# Editing an antibody against a BrnT family toxin

A phenylalanine on a strand of the target, a BrnT family toxin, lies against a light-chain loop of an antibody Fv. Every structure and binding outcome here is computed rather than measured.

Target sequence: MADFQNDEGHLEFTWDPNKATSNESKHGVSFEEASTVFRDPLARIFDNEIHSIEEPREIIIGHSTRNRLLLVCFTERGNKPHIFSARPATRRERQDYERHTWL

Starting Fv: VH: QVQLVQSGAEVKKPGSSVKVSCKASGYTSNAAYFSWVRQAPGQGLEYLGYIYLLTLYANYNDKFKGRVTITADKSTSTAYMELSSLRSEDTAVYYCARSLFLSSQGPLEVWGQGTMVTVSS VL: DVVMTQSPLSLPVTLGQPASISCRSSQSLVNYFGQQMLYWFQQRPGQSPRRLIYKASNRASGVPDRFSGSGSGTDFTLKISRVEAEDVGVYYCMQDVQIQLTFGQGTKLEIK

The predicted pose of the binder on its target:
């Protein structure tokens, strides 16, 4: 398991390099890009209670620095987000995000 | 384990500005939101806005978006709220509250003690 | 804006008896993932607010189990199973379905 750092300083990330490769092949999203979602101040984090008992999984929805709305599945390990998957948000997920940012 | 300590009470004249500070001590993190909420005497709670400490991006309640400025200092885990063009109806206790970015429990988790701002006509 | 309406606004209760506070929102507080974005805060006299309940039904750390939250969509309830003297104060609901956080008017709980 590799320990990858975002250049943004105080928030560090980890992920499995094999999962990163397969995720990029499947979804067109690198985990490097996915990590930038954690800089979106409008991002929302949700519990994902459906997932395995081994580790609680969480979902963040927000914009990457490439201005794509992504859904990123992660868990916190040792005060670092550990990324499991990332994909573009669906239309329904985008609508929920846009509702939250409604002014 | 985190505590938020705010600056002391202020008495201001109409038309002036006030700047309130909120310092986090104990467990601190740059991946945190600092939010500001006020309460006029005998009234309910009113949201002003927040700052995301990691990026220093601030978001404001539109009601106050010409008069409120929220800033922060990452090195001291301190947020600031400045309200300009003060009016008597701005007399209130001003609270800061913090939540961690990675928490799924939502906003306004830990609150400061409040700062009374009195605008005397 | 999402308008939050509490009832009652004043709630006198006999010690040891249950109390119930209602909160209604002008629009649904459920997000796409099924979470109810409704929060309850308690403000004791002379103190800062503290969070009691997050996401409609989850007690915050250190909150006694006599407090419970329930509800969905637009209708929510905070219940205190047996009111104690320390429960005197004002209770606020709040929504986080939109970033412009809005609170109910508050319910002042008093001992008869």
């Amino acid at each position: 398991m590799a320990d990858f750092q975002n250049d943004e300083g105080h928030l560090e990330f980890t992920w499995d390099p094999n999962k990163a490769t397969s995720n990029e092949s499947k979804h067109g999203v690198s985990f490097e890009e996915a990590s930038t979602v954690f800089r979106d101040p409008l991002a929302r984090i949700f519990d994902n209670e459906i997932h395995s008992i081994e580790e609680p999984r969480e979902i963040i929805i927000g914009h990457s620095t490439r201005n794509r709305l992504l859904l990123v599945c992660f868990t916190e390990r040792g005060n670092k987000p550990h990324i499991f998957s990332a994909r573009p948000a669906t239309r329904r997920e985008r609508q929920d995000y846009e509702r939250h940012t409604w002014l | 384990q985190v505590q938020l300590v705010q600056s002391g009470a202020e008495v201001k004249k109409p038309g002036s500005s006030v700047k309130v500070s909120c310092k986090a001590s104990g467990y601190t993190s740059n991946a945190a939101y600092f939010s500001w909420v006020r309460q006029a005497p005998g009234q309910g709670l009113e949201y002003l806005g927040y700052i995301y400490l990691l990026t220093l991006y601030a978001n404001y309640n539109d009601k106050f978006k010409g008069r409120v400025t929220i800033t922060a200092d990452k090195s001291t885990s301190t947020a600031y709220m400045e309200l300009s063009s003060l009016r008597s109806e701005d007399t209130a206790v001003y609270y800061c509250a913090r939540s961690l970015f990675l928490s799924s429990q939502g906003p306004l988790e830990v609150w400061g003690q409040g700062t009374m701002v009195t605008v005397s006509s | 804006d999402v308008v939050m309406t509490q009832s009652p606004l004043s709630l006198p209760v006999t010690l040891g008896q249950p109390a119930s506070i209602s909160c209604r929102s002008s629009q649904s507080l459920v997000n796409y993932f099924g979470q109810q974005m409704l929060y309850w805060f308690q403000q004791r006299p002379g103190q800062s607010p503290r969070r009691l309940i997050y996401k409609a039904s989850n007690r915050a750390s250190g909150v006694p189990d006599r407090f419970s939250g329930s509800g969905s969509g637009t209708d929510f309830t905070l219940k205190i199973s047996r009111v104690e003297a320390e429960d005197v104060g004002v209770y606020y609901c709040m929504q986080d379905v939109q970033i412009q956080l809005t609170f109910g008017q508050g319910t002042k709980l008093e001992i008869k």

Numbering is sequential along each chain, not by an antibody scheme. Antibody residues are labelled heavy or light; the rest, including that phenylalanine, Phe46, are the target's. Each trial edits the best design so far, called the parent.

## Trial 1: light F33L and light Q35T

In CDR-L1, light Phe33 touches Phe46 and Leu71, and light Gln35 also meets Phe46. Versus the parent, the variant is predicted to bind far worse. No reliable pose emerges. Shortening both side chains may uncover Phe46.

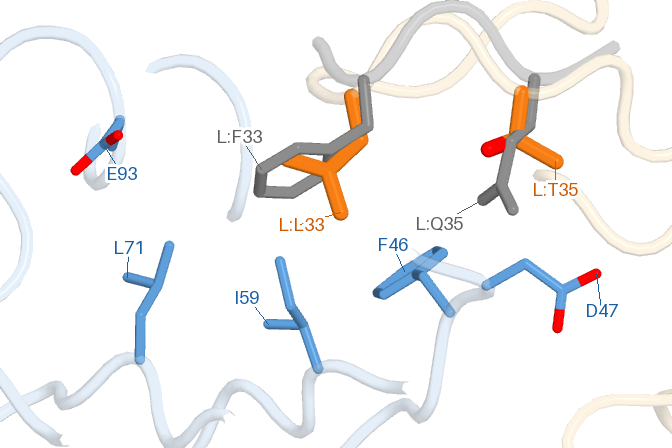
Light F33L and Q35T near Phe46 and Leu71, with old side chains gray, new ones orange and target residues blue. In every panel, a dashed line is a polar contact in that particular model; the description keeps to bonds found in a majority of the models.

## Trial 2: heavy F101V and heavy S104E

In CDR-H3, heavy Phe101 rests on Phe38, Ala43, Ile45 and Ile60, while heavy Ser104 hydrogen-bonds to Asp47. The edits greatly weaken the predicted association and leave the pose uncertain. Valine may underfill the hydrophobic patch, or glutamate may repel Asp47.

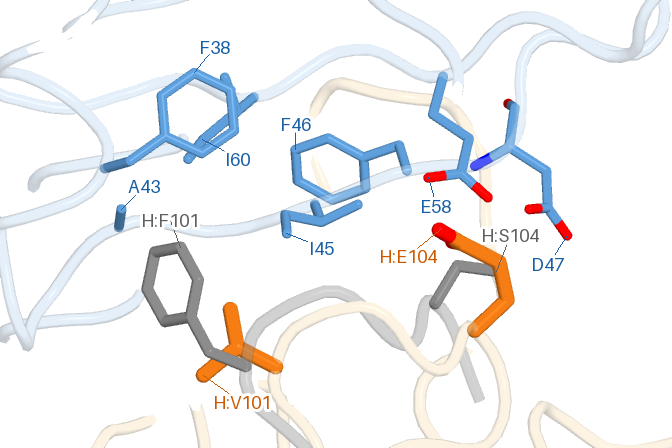
Heavy F101V and S104E, laid onto the parent's pose, near Phe38, Ile45 and Asp47.

## Trial 3: light S28Q and light Q35Y

The backbone of light Ser28 hydrogen-bonds to Arg99, and light Gln35 touches Phe46. Should these edits be adopted, the target is expected to be held far more weakly. There is no dependable pose to explain why.

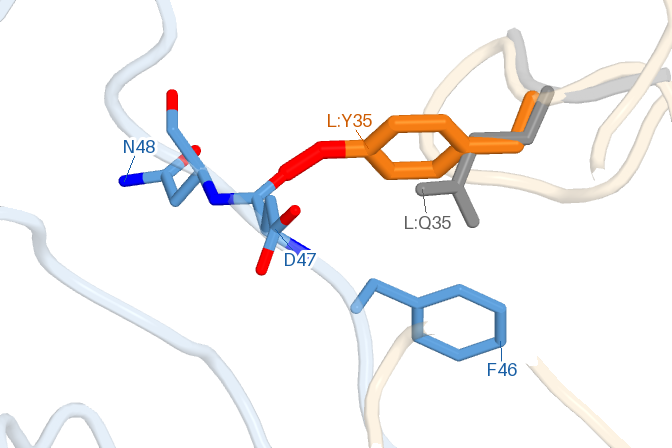
Light Q35Y beside Phe46, Asp47 and Asn48.

## Trial 4: light K55V and light I99Q

Light Lys55 in CDR-L2 grazes Ile45. Light Ile99 in CDR-L3 lies against His100, their backbones hydrogen-bonded. With these edits, the complex is predicted to form far less readily. The model settles on no clear pose, so the cause stays open.

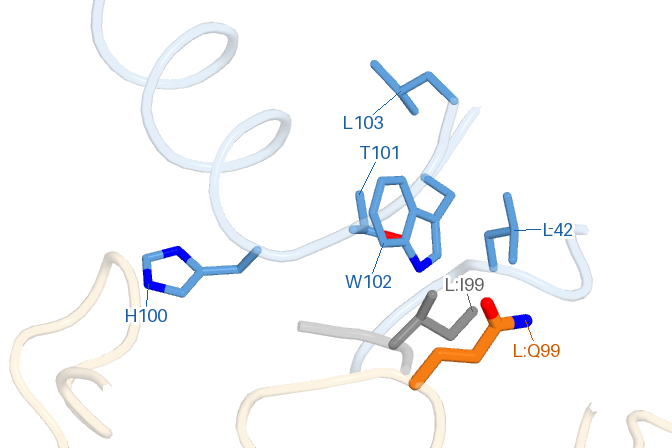
Light I99Q near Leu42, His100 and Thr101.

## Trial 5: heavy T55R and light V97I

Heavy Thr55 in CDR-H2 touches Arg39, and light Val97 in CDR-L3 touches Arg99. Versus the parent, predicted binding is worse. Light Ile97 keeps its contact. Heavy Arg55 bonds to the Arg39 backbone but brings two positive charges together, a plausible cost, and heavy Tyr50 loses its bond to the Pro41 backbone.

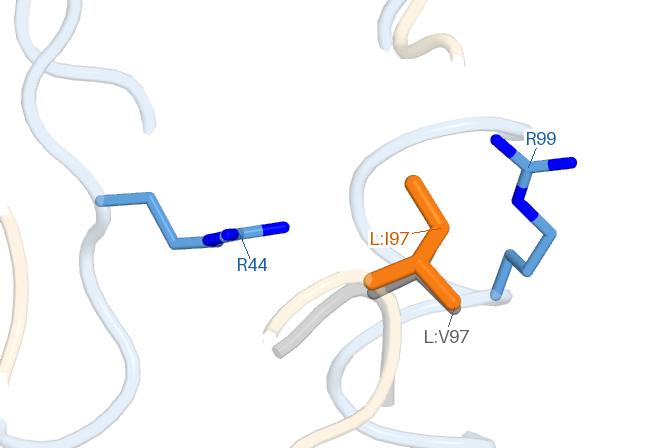
Light V97I near Arg44 and Arg99.

## Trial 6: heavy A32V and light Q35E

Heavy Ala32 in CDR-H1 has no consistent target contact, while light Gln35 meets Phe46. The edits weaken the modelled association. Light Glu35 adds a bond to the Asp47 backbone, but the pose shifts, and CDR-H3 loses packing against Phe38, Ala43 and Ile60. That loss probably outweighs the new bond.

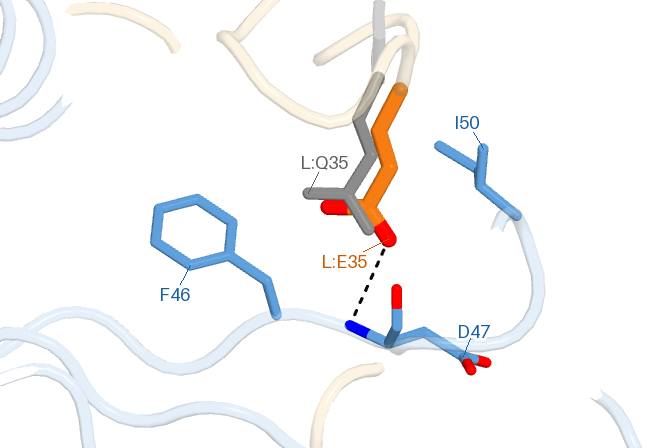
Light Q35E near Phe46, Asp47 and Ile50.

## Trial 7: heavy L100N and light N31A

Heavy Leu100 in CDR-H3 lacks a regular target partner, and light Asn31 touches Phe46. With both edits, the target is expected to be held more tightly, and this becomes the parent.

Heavy Asn100 hydrogen-bonds to Glu76, which leucine's side chain cannot do, and heavy Leu102 and heavy Ser104 gain packing. Light Ala31 only brushes Asp96 and His100, and CDR-L1 loses its bonds to Arg99. The CDR-H3 gains may dominate, though neither edit is tested alone.

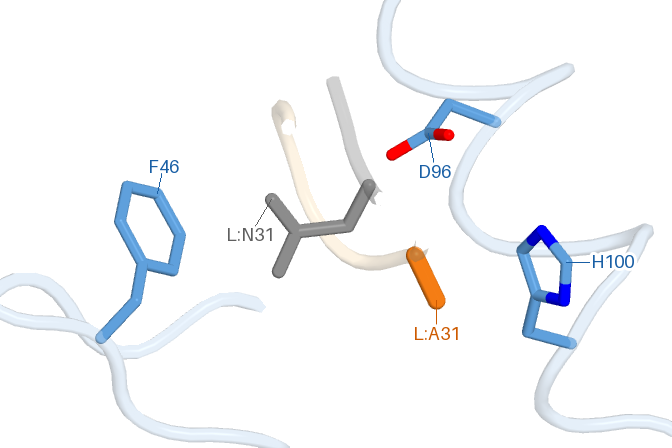
Light N31A near Phe46, Asp96 and His100.

## Trial 8: heavy Y27L and heavy Y57L

Heavy Tyr27 in CDR-H1 touches and hydrogen-bonds to Asn79, while heavy Tyr57 in CDR-H2 rests on Pro41. After these edits, the complex is predicted to form less readily. Heavy Leu57 still meets Pro41, but heavy Leu27 loses Asn79, suggesting that tyrosine's reach and polar tip matter there.

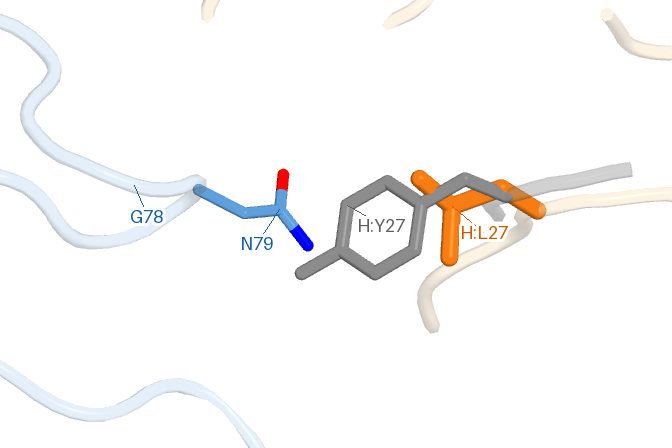
Heavy Y27L near Gly78 and Asn79.

## Trial 9: heavy N30L and light Y32L

Heavy Asn30 in CDR-H1 skims Gly9, and light Tyr32 in CDR-L1 bonds through its backbone to Asp96. Versus the parent, the pair is predicted to bind better, and both edits carry forward.

Light Leu32 keeps that bond and packs against Phe46, Glu93 and Asp96, while heavy Leu30 only grazes His10. Light Gln27 and light Ser28 regain Arg99, although light Asp96 loses a salt bridge to Arg44. Leucine may fit better between the target's strand and helix, but the credit belongs to the pair.

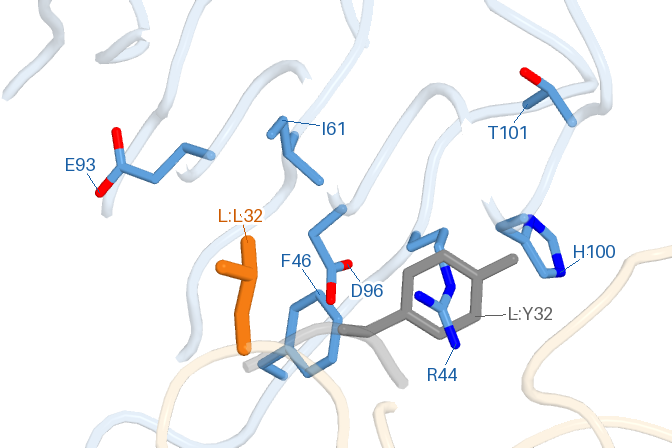
Light Y32L among Phe46, Glu93 and Asp96.

## Trial 10: light L32H and light D96W

Light Leu32 contacts Phe46, Glu93 and Asp96. In CDR-L3, light Asp96 hydrogen-bonds to His100 and, through its backbone, to Arg44. The edits weaken the computed association. Light His32 reaches Ile61 and Tyr97 but loses the backbone bond to the target's Asp96. Light Trp96 leans on Arg44 but gives up His100. The added packing apparently cannot repay the lost hydrogen bonds.

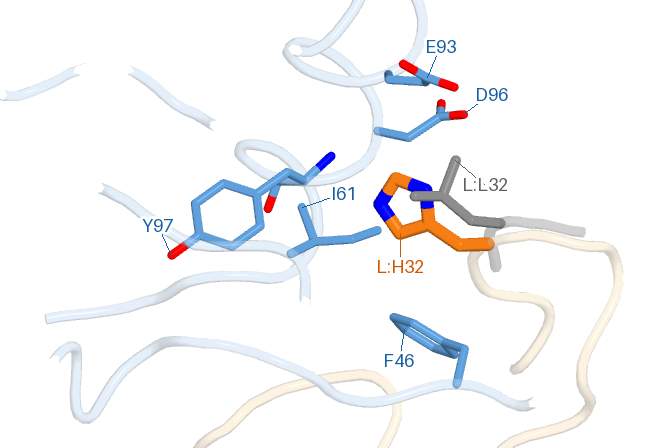
Light L32H near Phe46, Ile61, Asp96 and Tyr97.

## Trial 11: light K55R and light I99L

Light Lys55 now bonds to the Ile45 backbone, and light Ile99 holds His100. Should these edits be adopted, the target is expected to be held about as tightly, so the parent stays. Both replacements keep those contacts, probably because they conserve charge or hydrophobicity. Light Leu99 adds Leu42 and Thr101, while nearby CDR-L3 contacts lapse.

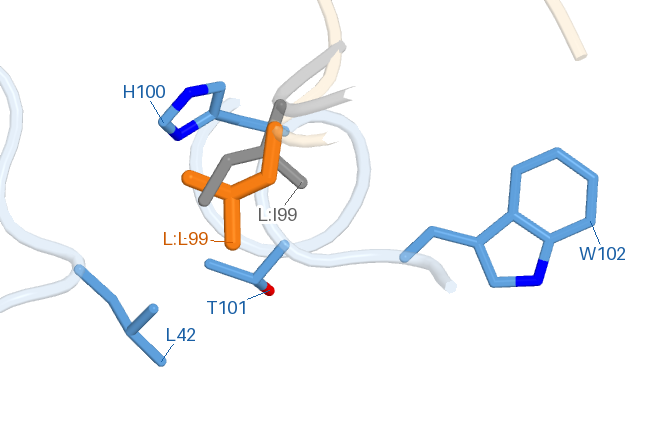
Light I99L near Leu42, His100 and Thr101.

## Trial 12: heavy Y52F and light F33G

Heavy Tyr52 in CDR-H2 bonds to the Phe38 backbone and lies along Arg39, Asp40 and Pro41. Light Phe33 touches Phe46 and Ile59. With these edits, the complex is predicted to form less readily. Heavy Phe52 lacks the hydroxyl for that bond, and light Gly33 makes no lasting contact. Either loss could be responsible.

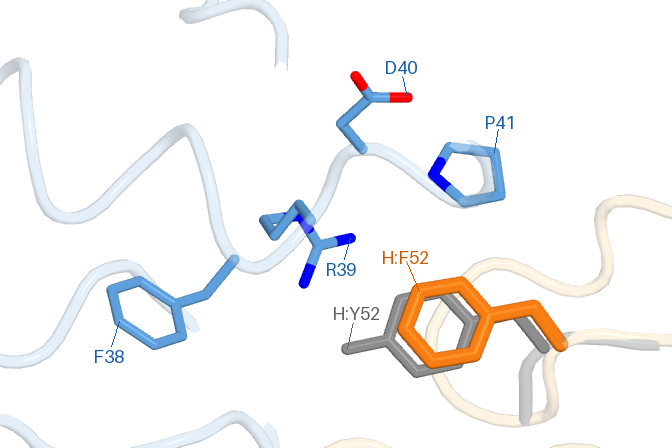
Heavy Y52F beside Phe38, Arg39 and Pro41.

## Trial 13: heavy L30V and heavy F101L

Heavy Leu30 grazes His10, and heavy Phe101 covers Phe38, Ala43 and Ile60. Predicted binding is about equal to the parent's, and neither edit is kept. Heavy Val30 meets Gly9, and heavy Leu101 packs against Phe38 and Ile45. This patch seems to accept a sizeable hydrophobic side chain without a ring.

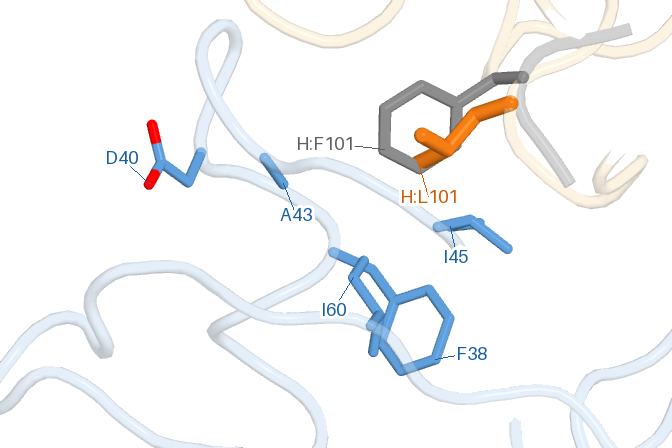
Heavy F101L among Phe38, Ala43, Ile45 and Ile60.

## Trial 14: heavy N59Q and light Q35Y

Heavy Asn59 in CDR-H2 brushes Leu42, while light Gln35 touches Phe46 and bonds to the Asp47 backbone. The edits leave the predicted association essentially unaltered, and the parent stays. Heavy Gln59 reaches Leu103, and light Tyr35 preserves glutamine's contacts. Since tyrosine is tolerated here, the result in trial 3 may reflect light S28Q or the different background.

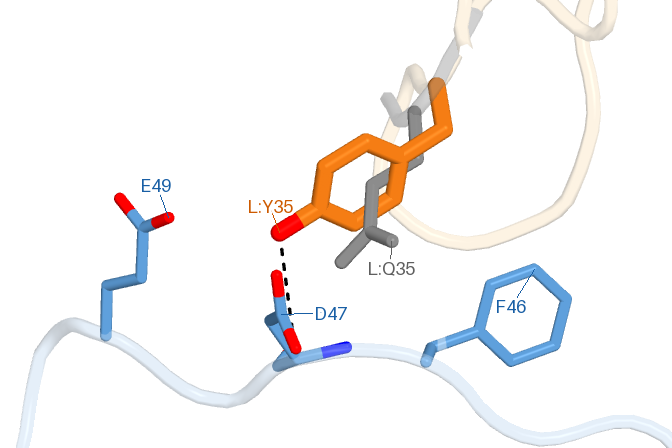
Light Q35Y near Phe46, Asp47 and Glu49.

## Trial 15: heavy Y57F and light L32K

Heavy Tyr57 rests on Pro41, and light Leu32 sits against Phe46, Glu93 and Asp96. With these edits, the target is expected to be held far more weakly. Heavy Phe57 keeps Pro41. Light Lys32 forms a salt bridge with Glu93 but loses Asp96, and the bonds from light Val30 to Arg99 and light Lys55 to Ile45 disappear. A long, charged side chain may disturb how the loop sits.

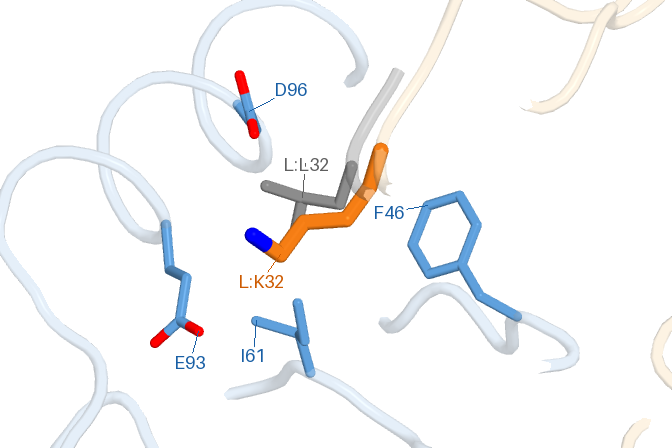
Light L32K near Phe46, Glu93 and Asp96.

## The design with heavy N30L and L100N, light N31A and Y32L

The best design comes from trial 9. It has a confidently modelled interface and is predicted to bind far better than the start.

Final Fv: VH: QVQLVQSGAEVKKPGSSVKVSCKASGYTSLAAYFSWVRQAPGQGLEYLGYIYLLTLYANYNDKFKGRVTITADKSTSTAYMELSSLRSEDTAVYYCARSNFLSSQGPLEVWGQGTMVTVSS VL: DVVMTQSPLSLPVTLGQPASISCRSSQSLVALFGQQMLYWFQQRPGQSPRRLIYKASNRASGVPDRFSGSGSGTDFTLKISRVEAEDVGVYYCMQDVQIQLTFGQGTKLEIK

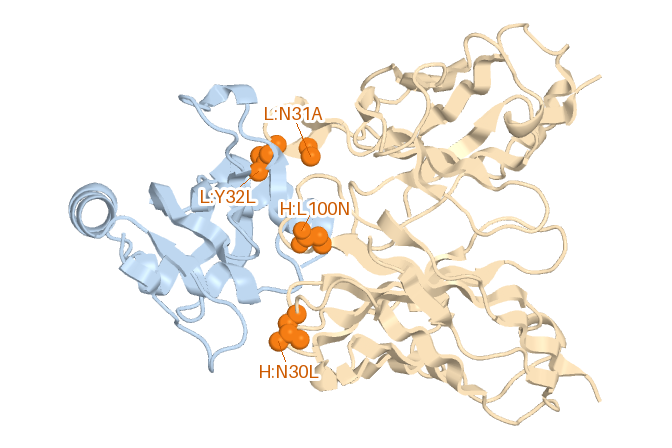
The final complex, with the target pale blue, the binder pale orange and side chains that differ from the start as orange spheres.

## What this target wants

The predictions favor surrounding Phe46 with leucine at light 32, phenylalanine at light 33, and glutamine or tyrosine at light 35, which also bonds to the Asp47 backbone. On Phe38, they favor phenylalanine or leucine at heavy 101, alongside heavy Leu102. Isoleucine or leucine suits light 99, against His100.

Around this packing they favor hydrogen bonds: heavy Tyr27 to Asn79, heavy Tyr33, Tyr50 and Tyr52 to the target backbone, heavy Ser104 to Asp47, lysine or arginine at light 55 to Ile45, and the CDR-L1 backbone to Asp96 and Arg99. Heavy Leu30, heavy Asn100 and light Ala31 accompany predicted gains, but their own contributions are unresolved.

Because all edits come in pairs, the cautions are inferences. The predictions disfavor shrinking light 33, putting histidine or lysine at light 32, removing hydrogen-bonding tyrosine hydroxyls, and placing like charges beside Arg39 or Asp47.